Minibinder variants against a Methylobacteriaceae response regulator

The target is a response regulator from Methylobacteriaceae, or possibly one domain of it.

Target sequence: MSYRPPLPKGTIGVLVVEDETLLLMETADAFAAAGTAVFEARHADEAMIILAGRDDISVVVTDLDMPAGQVSGRQLVDTILARWPEIGVVISSGAPTGQGGLLSERIRFVHKPCRPDDLVNAAFAIVSHLTGSF

Starting minibinder: PPPTPEDYRTVEQNMEAFVRFLANNGIPFDSLGVEDFLALAEDDPVVRRLMREAWPEVRRRYDAEVARRRQ

Folding the sequences together gives this model.
């Protein structure tokens, strides 16, 4: 039996994936201040372990530009879209994509540089759209 | 090549880190296999072999850690 119990009903679980420690802390703090339950991963491999072991995460916030270990940020996103159809994804990227905002109902891009609040707003927009609740 | 004392210390550190990671995140041990433990290791074939051999001990340490945290 795991140590950390399931989240209370109505609590939004957010997984933040970020390899830079200070940015991870700042982003996680912003999500916690917004009332979400925050899970943290520094690499795509850690994120996959958390997602496989929990069923209460509603959105993953990830940086595509991470120098990832065995699994790249793109592979993480592809895996989430395929394996966890109810989870939304917020993607931050410094690369010029020509598209900020919604790619689909499950995905939003946020251009770097961005504030942690921009990521929070994108995550709530996805959750609101997917659930009709916000 | 034969393992060194440092290789065993690395395995000990990796077990501790993995157990804490699982407990901190509420990950059920039964949802995992040894490959999940190995995925978080550096690419050192001696250490990875030792970690694979240590997998049953990871279970025991996880159970003890969860029990300790519930006190």
């Amino acid at each position: 039996m795991s140590y950390r119990p399931p989240l209370p009903k109505g609590t939004i679980g957010v997984l933040v994936v970020e390899d830079e420690t200070l940015l991870l802390m700042e982003t996680a703090d912003a999500f916690a201040a917004a009332g979400t339950a925050v899970f943290e991963a520094r690499h795509a491999d850690e994120a996959m372990i958390i997602l496989a072991g929990r069923d209460d995460i509603s959105v993953v916030v990830t940086d595509l530009d991470m120098p990832a270990g065995q699994v790249s940020g793109r592979q993480l996103v592809d895996t989430i879209l395929a394996r966890w159809p109810e989870i939304g994804v917020v993607i931050s990227s410094g690369a010029p994509t020509g598209q900020g905002g919604l790619l689909s109902e499950r995905i939003r891009f946020v251009h770097k540089p961005c504030r942690p609040d921009d990521l929070v707003n994108a995550a709530f927009a996805i959750v609101s759209h997917l659930t009709g609740s916000f | 090549p034969p393992p060194t004392p440092e290789d065993y210390r690395t395995v000990e550190q990796n077990m501790e880190a993995f157990v804490r990671f699982l407990a901190n995140n509420g990950i059920p041990f039964d949802s995992l296999g040894v490959e999940d433990f190995l995925a978080l290791a550096e690419d050192d074939p001696v250490v990875r072999r030792l970690m694979r051999e240590a997998w049953p001990e990871v279970r025991r340490r996880y159970d003890a850690e969860v029990a300790r945290r519930r006190q």

Every structure and binding effect here is computed rather than measured.

1. Binder Phe18 lies in helix 1 and Gly26 in a loop. Their contacts are unknown because the starting design cannot be placed reliably on the target. Would you expect F18N+G26Y to destabilise the complex? Prediction: Yes, it is likely destabilised. Placement stays uncertain, and neither substitution can be blamed alone.

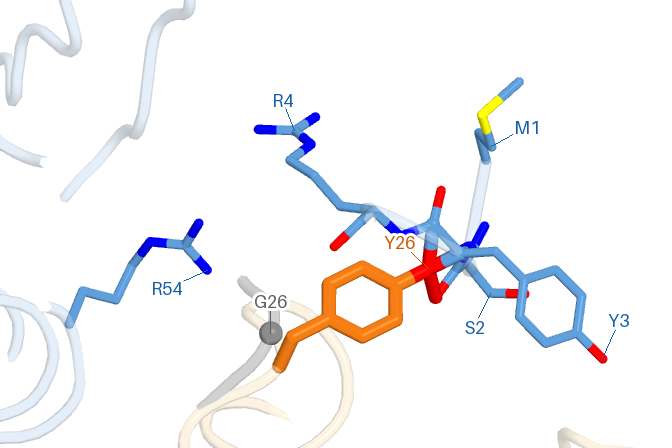
G26Y near target Tyr3, Arg4 and Arg54, with the old residue gray, the new one orange and target residues blue. These views use one predicted model apiece and draw its polar contacts as dashes; a bond that most other predictions lack is treated as absent in the text.

2. Binder Ile27 is a loop residue with no established partner. I27T: keep or toss, binding-wise? Prediction: Toss; modelled binding worsens. Threonine is smaller and more polar, but there is no dependable pose to show why that matters.

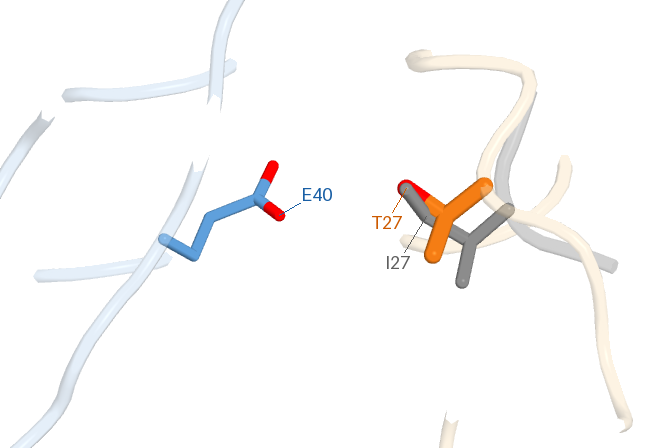
I27T near target Glu40, with the old binder overlaid on the new pose.

3. I27H gives the same loop position a polar ring. Does it sacrifice binding strength? Prediction: Yes, predicted strength falls. Again, the model is too uncertain to supply contacts.

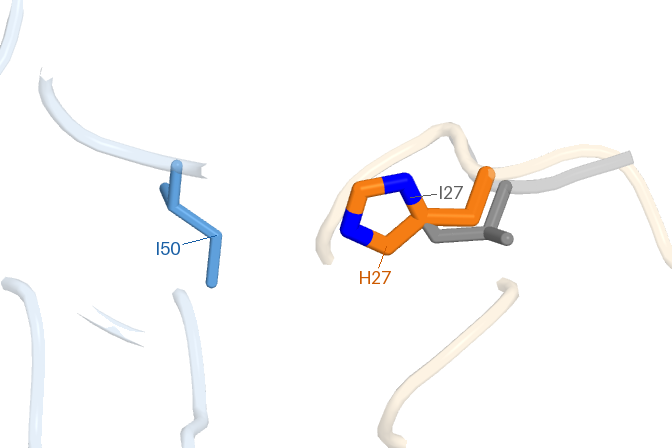
I27H near target Ile50, with the old binder overlaid on the new pose.

4. Binder Arg70, at the end of helix 3, has no known contacts. Would you keep the R70V variant or drop it? Prediction: Either way; computed binding hardly shifts. The complex remains ill-defined, and the start is still the running best.

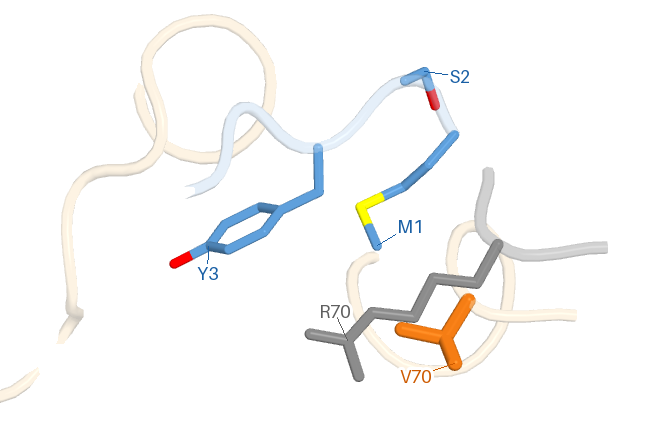
R70V with target Met1, Ser2 and Tyr3.

5. I27E puts a negative charge in the loop of the still unplaced binder. Does this variant lose affinity for the target? Prediction: Yes, affinity is expected to drop. No clear pose emerges, but threonine, histidine and glutamate all fall short, suggesting that isoleucine's shape or hydrophobicity matters.

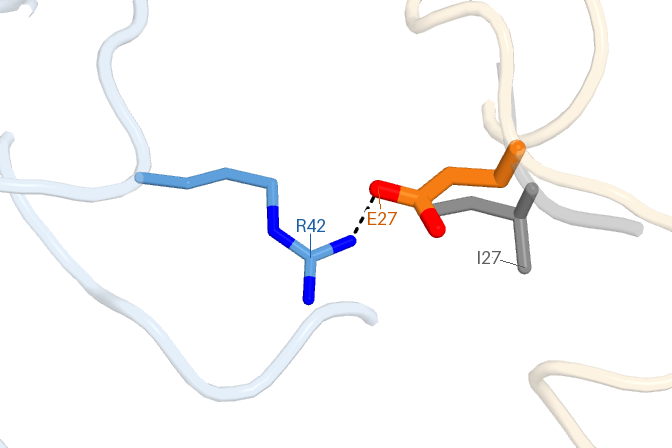
I27E near target Arg42, with the old binder overlaid on the new pose.

6. Neither Asn25 in binder helix 1 nor Arg70 in helix 3 has an identifiable partner. How is binding affected by N25D+R70L? Prediction: Negatively, in the model. Both substitutions make the binder more negative, but without a trustworthy pose the cause is unclear.

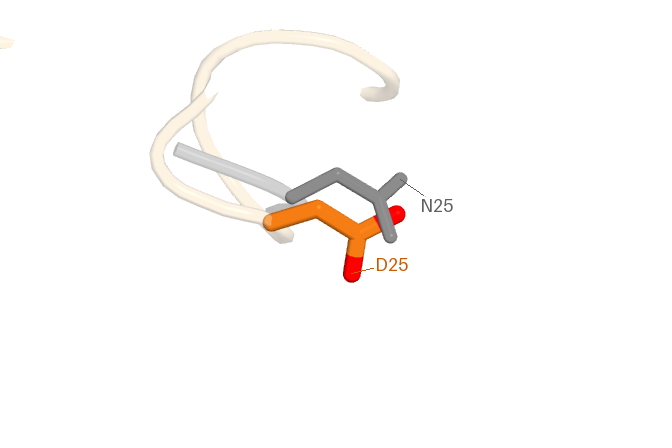
N25D, with the old binder overlaid on the new pose and no target residue close enough to draw.

7. Binder Pro28 sits in the loop, its contacts likewise unknown. Would you expect P28R to destabilise the complex? Prediction: No, it is likely stabilised, and this design becomes the running best. Arg28 only grazes target Gly53, which explains little. Removing proline's backbone constraint may let the loop settle more easily.

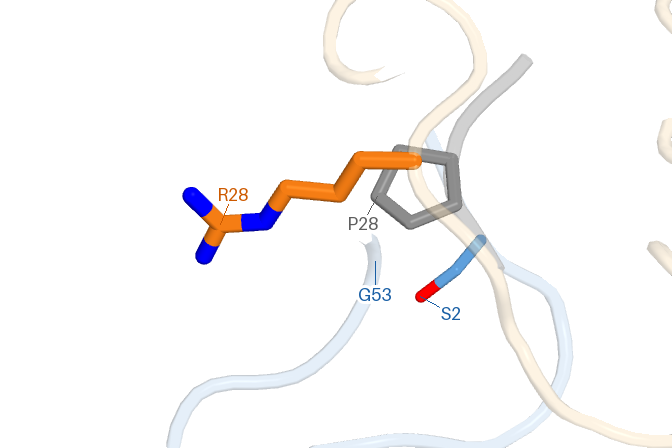
P28R with target Ser2 and Gly53.

8. Binder loop residue Ser31 brushes target Ala52 and Gly53, while Ala39 in helix 2 just reaches target Asp45 and Gln70. S31R+A39H: keep or toss? Prediction: Keep; predicted binding improves greatly, and both join the running best. Arg31 rests against Ala52 and Gly53, hydrogen-bonds to the Ala52 backbone and forms a salt bridge with target Asp55. The His39 backbone hydrogen-bonds to Gln70. Binder Arg28 also pairs with Asp55, although binder Leu40 loses its packing against target Ile49. Charge pairing plausibly helps, but the two substitutions share the credit.

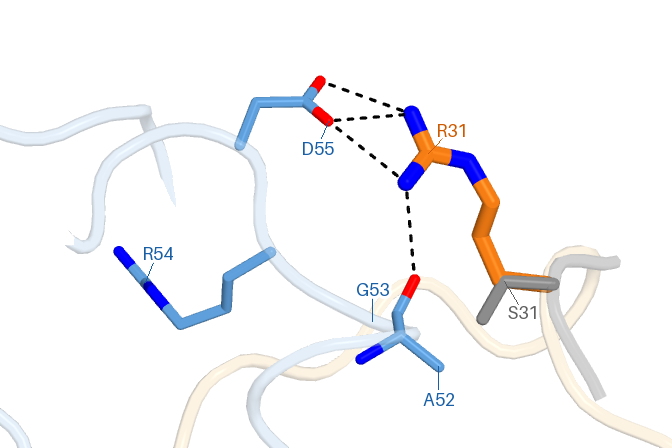
S31R with target Ala52, Gly53, Arg54 and Asp55.

9. Phe21 in binder helix 1 lies against target Glu46, Ile49 and Ile50. Binder loop residue Glu42 touches and hydrogen-bonds to target Gln70. Does F21I+E42G sacrifice binding strength? Prediction: No, computed strength improves, giving a new running best. Ile21 retains Glu46 and Ile49, while Gly42 has no lasting contact. Binder Phe18, Ile27 and Leu32 gain packing against target Ile49, Arg54 and Ala52, respectively. Meanwhile, Ile27 leaves Ile50, and binder Gly26 and Arg28 lose backbone hydrogen bonds to target Arg54 and Gly53. A smaller side chain, a more flexible loop or both may let the binder reseat.

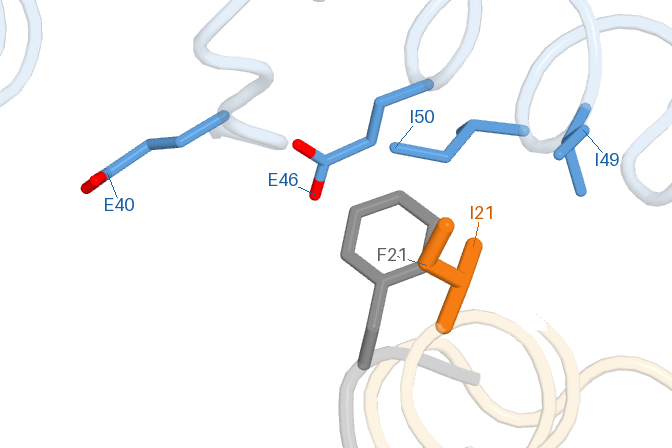
F21I with target Glu46, Ile49 and Ile50.

10. In the running best, binder His39 hydrogen-bonds to target Asp45 and presses against Asp45 and Met48. Would you keep the H39I variant or drop it? Prediction: Keep it; modelled binding improves, so it is carried forward. Ile39 meets the same two residues without the hydrogen bond. A nonpolar fit beside methionine seems more valuable here than that polar link.

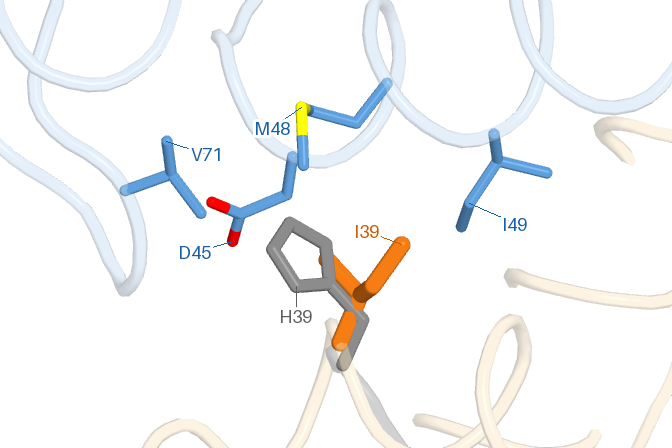
H39I with target Asp45, Met48, Ile49 and Val71.

11. Binder Ile27 now nestles against target Gly53 and Arg54. Does the I27M variant lose affinity? Prediction: Yes, predicted affinity falls sharply. Met27 keeps both partners and adds target Ile50, so the contacts do not explain the loss. Given the earlier substitutions here, isoleucine's compact, branched shape may matter as well as its hydrophobicity.

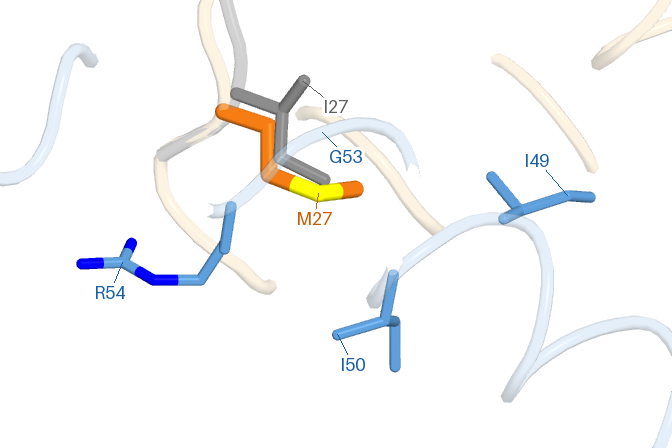
I27M with target Ile50, Gly53 and Arg54.

12. Asp36 in binder helix 2 forms a salt bridge with target Arg83. How is binding affected by D36A? Prediction: It isn't, really, in the model, and the running best stands. Ala36 loses the bridge and only skims target Ile49. The ion pair may barely repay the cost of drawing its charges away from water.

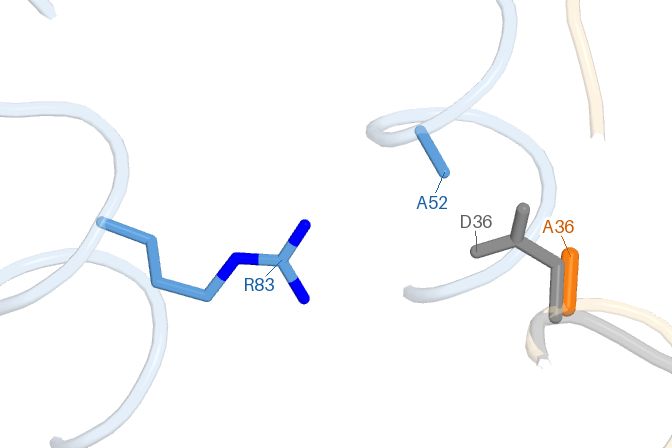
D36A with target Ala52 and Arg83.

13. D36N replaces that same partner of target Arg83 with a neutral residue of similar size. Would you expect it to destabilise the complex? Prediction: No, stability likely stays about the same, and Asp36 is retained. Asn36 makes only glancing contact with target Ile49 and Ala52, while binder Arg28 gains packing against target Tyr3. The salt bridge again looks dispensable.

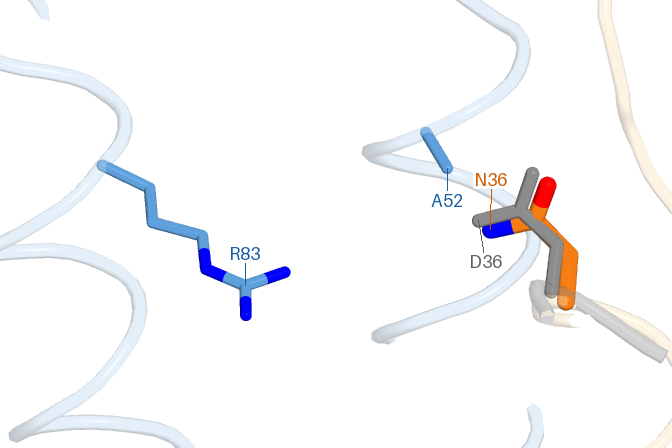
D36N with target Ala52 and Arg83.

14. Binder Ile21 sits against target Glu46 and Ile49, and binder loop residue Leu32 against target Ala52 and Gly53. I21R+L32A: keep or toss? Prediction: Toss; expected binding is far worse. The binder no longer docks convincingly. Adding charge beside Ile49 and trimming leucine could each spoil nonpolar packing, though their effects cannot be separated.

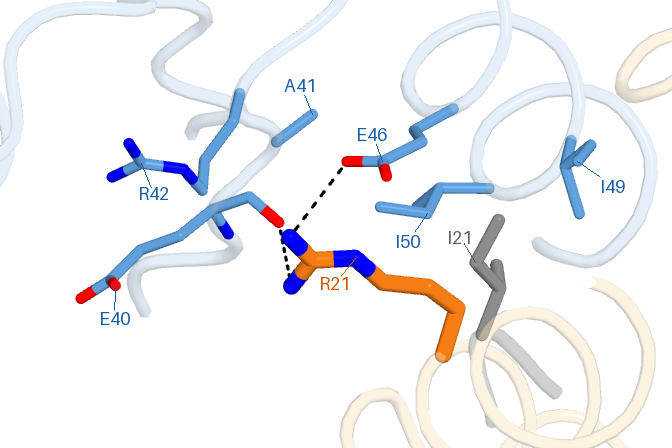
I21R with target Glu46, Ile49 and Ile50.

15. Binder Asn25 contacts target Ile50 and has a backbone hydrogen bond to target Arg54, while binder Ile39 leans on target Asp45 and Met48. Does N25R+I39L sacrifice binding strength? Prediction: Yes, much of the predicted strength is lost, so neither is kept. No reliable pose remains. Arginine may be too bulky, or leucine may branch in an unsuitable place.

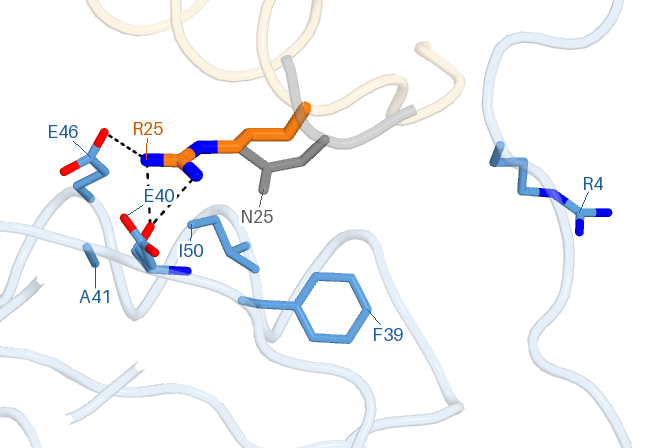
N25R with target Arg4, Phe39, Glu46 and Ile50.

16. Binder loop residue Gly26 lightly brushes target Ser2, Tyr3, Arg4 and Arg54. Would you keep the G26D variant or drop it? Prediction: Either way; computed binding is about the same, and Gly26 stays. Asp26 comes to rest against Arg4, but a contact so near the target's possibly mobile end may be worth little.

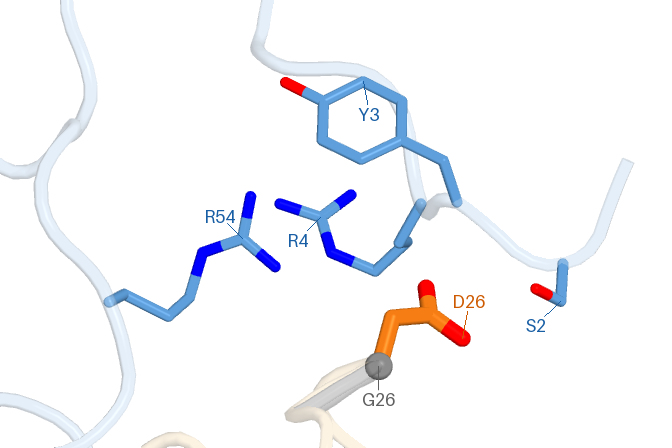
G26D with target Ser2, Tyr3, Arg4 and Arg54.

The best overall is design 10, which carries F21I+P28R+S31R+A39I+E42G relative to the start. It is predicted to bind far better, with a confidently modelled interface.

Its sequence: PPPTPEDYRTVEQNMEAFVRILANNGIRFDRLGVEDFLILAGDDPVVRRLMREAWPEVRRRYDAEVARRRQ

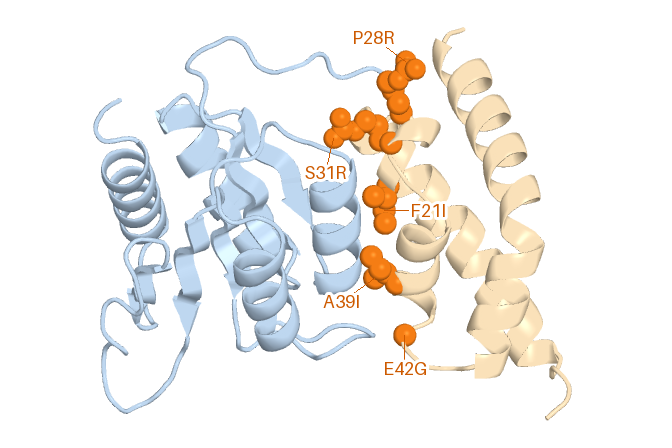
The whole final complex, with the target pale blue, the binder pale orange and side chains that differ from the start as orange spheres.

So what does this target want from a binder? The predictions favor nonpolar side chains along the target helix that includes Asp45 to Gly53. Binder Phe18, Ile21 and Leu40 gather around target Ile49, binder Ile39 covers target Asp45 and Met48, and binder Leu32 meets target Ala52 and Gly53. Single substitutions give the clearest support for isoleucine, both at binder position 39 and at position 27, beside target Gly53 and Arg54.

The favored design adds polar contacts where that helix ends. Binder Arg31 pairs with target Asp55 and, in the final model, hydrogen-bonds to the Gly53 backbone. Binder Asn25 links target Ile50 and Arg54. Arginine is preferred to proline at binder position 28, although it is not among the final design's main contacts.

The predictions argue against polar residues or methionine at binder position 27, and against the pairs I21R+L32A and N25R+I39L. F18N+G26Y and N25D+R70L are also disfavored, at least in the starting design. Acidic partners for target Arg83 or Arg4 appear optional.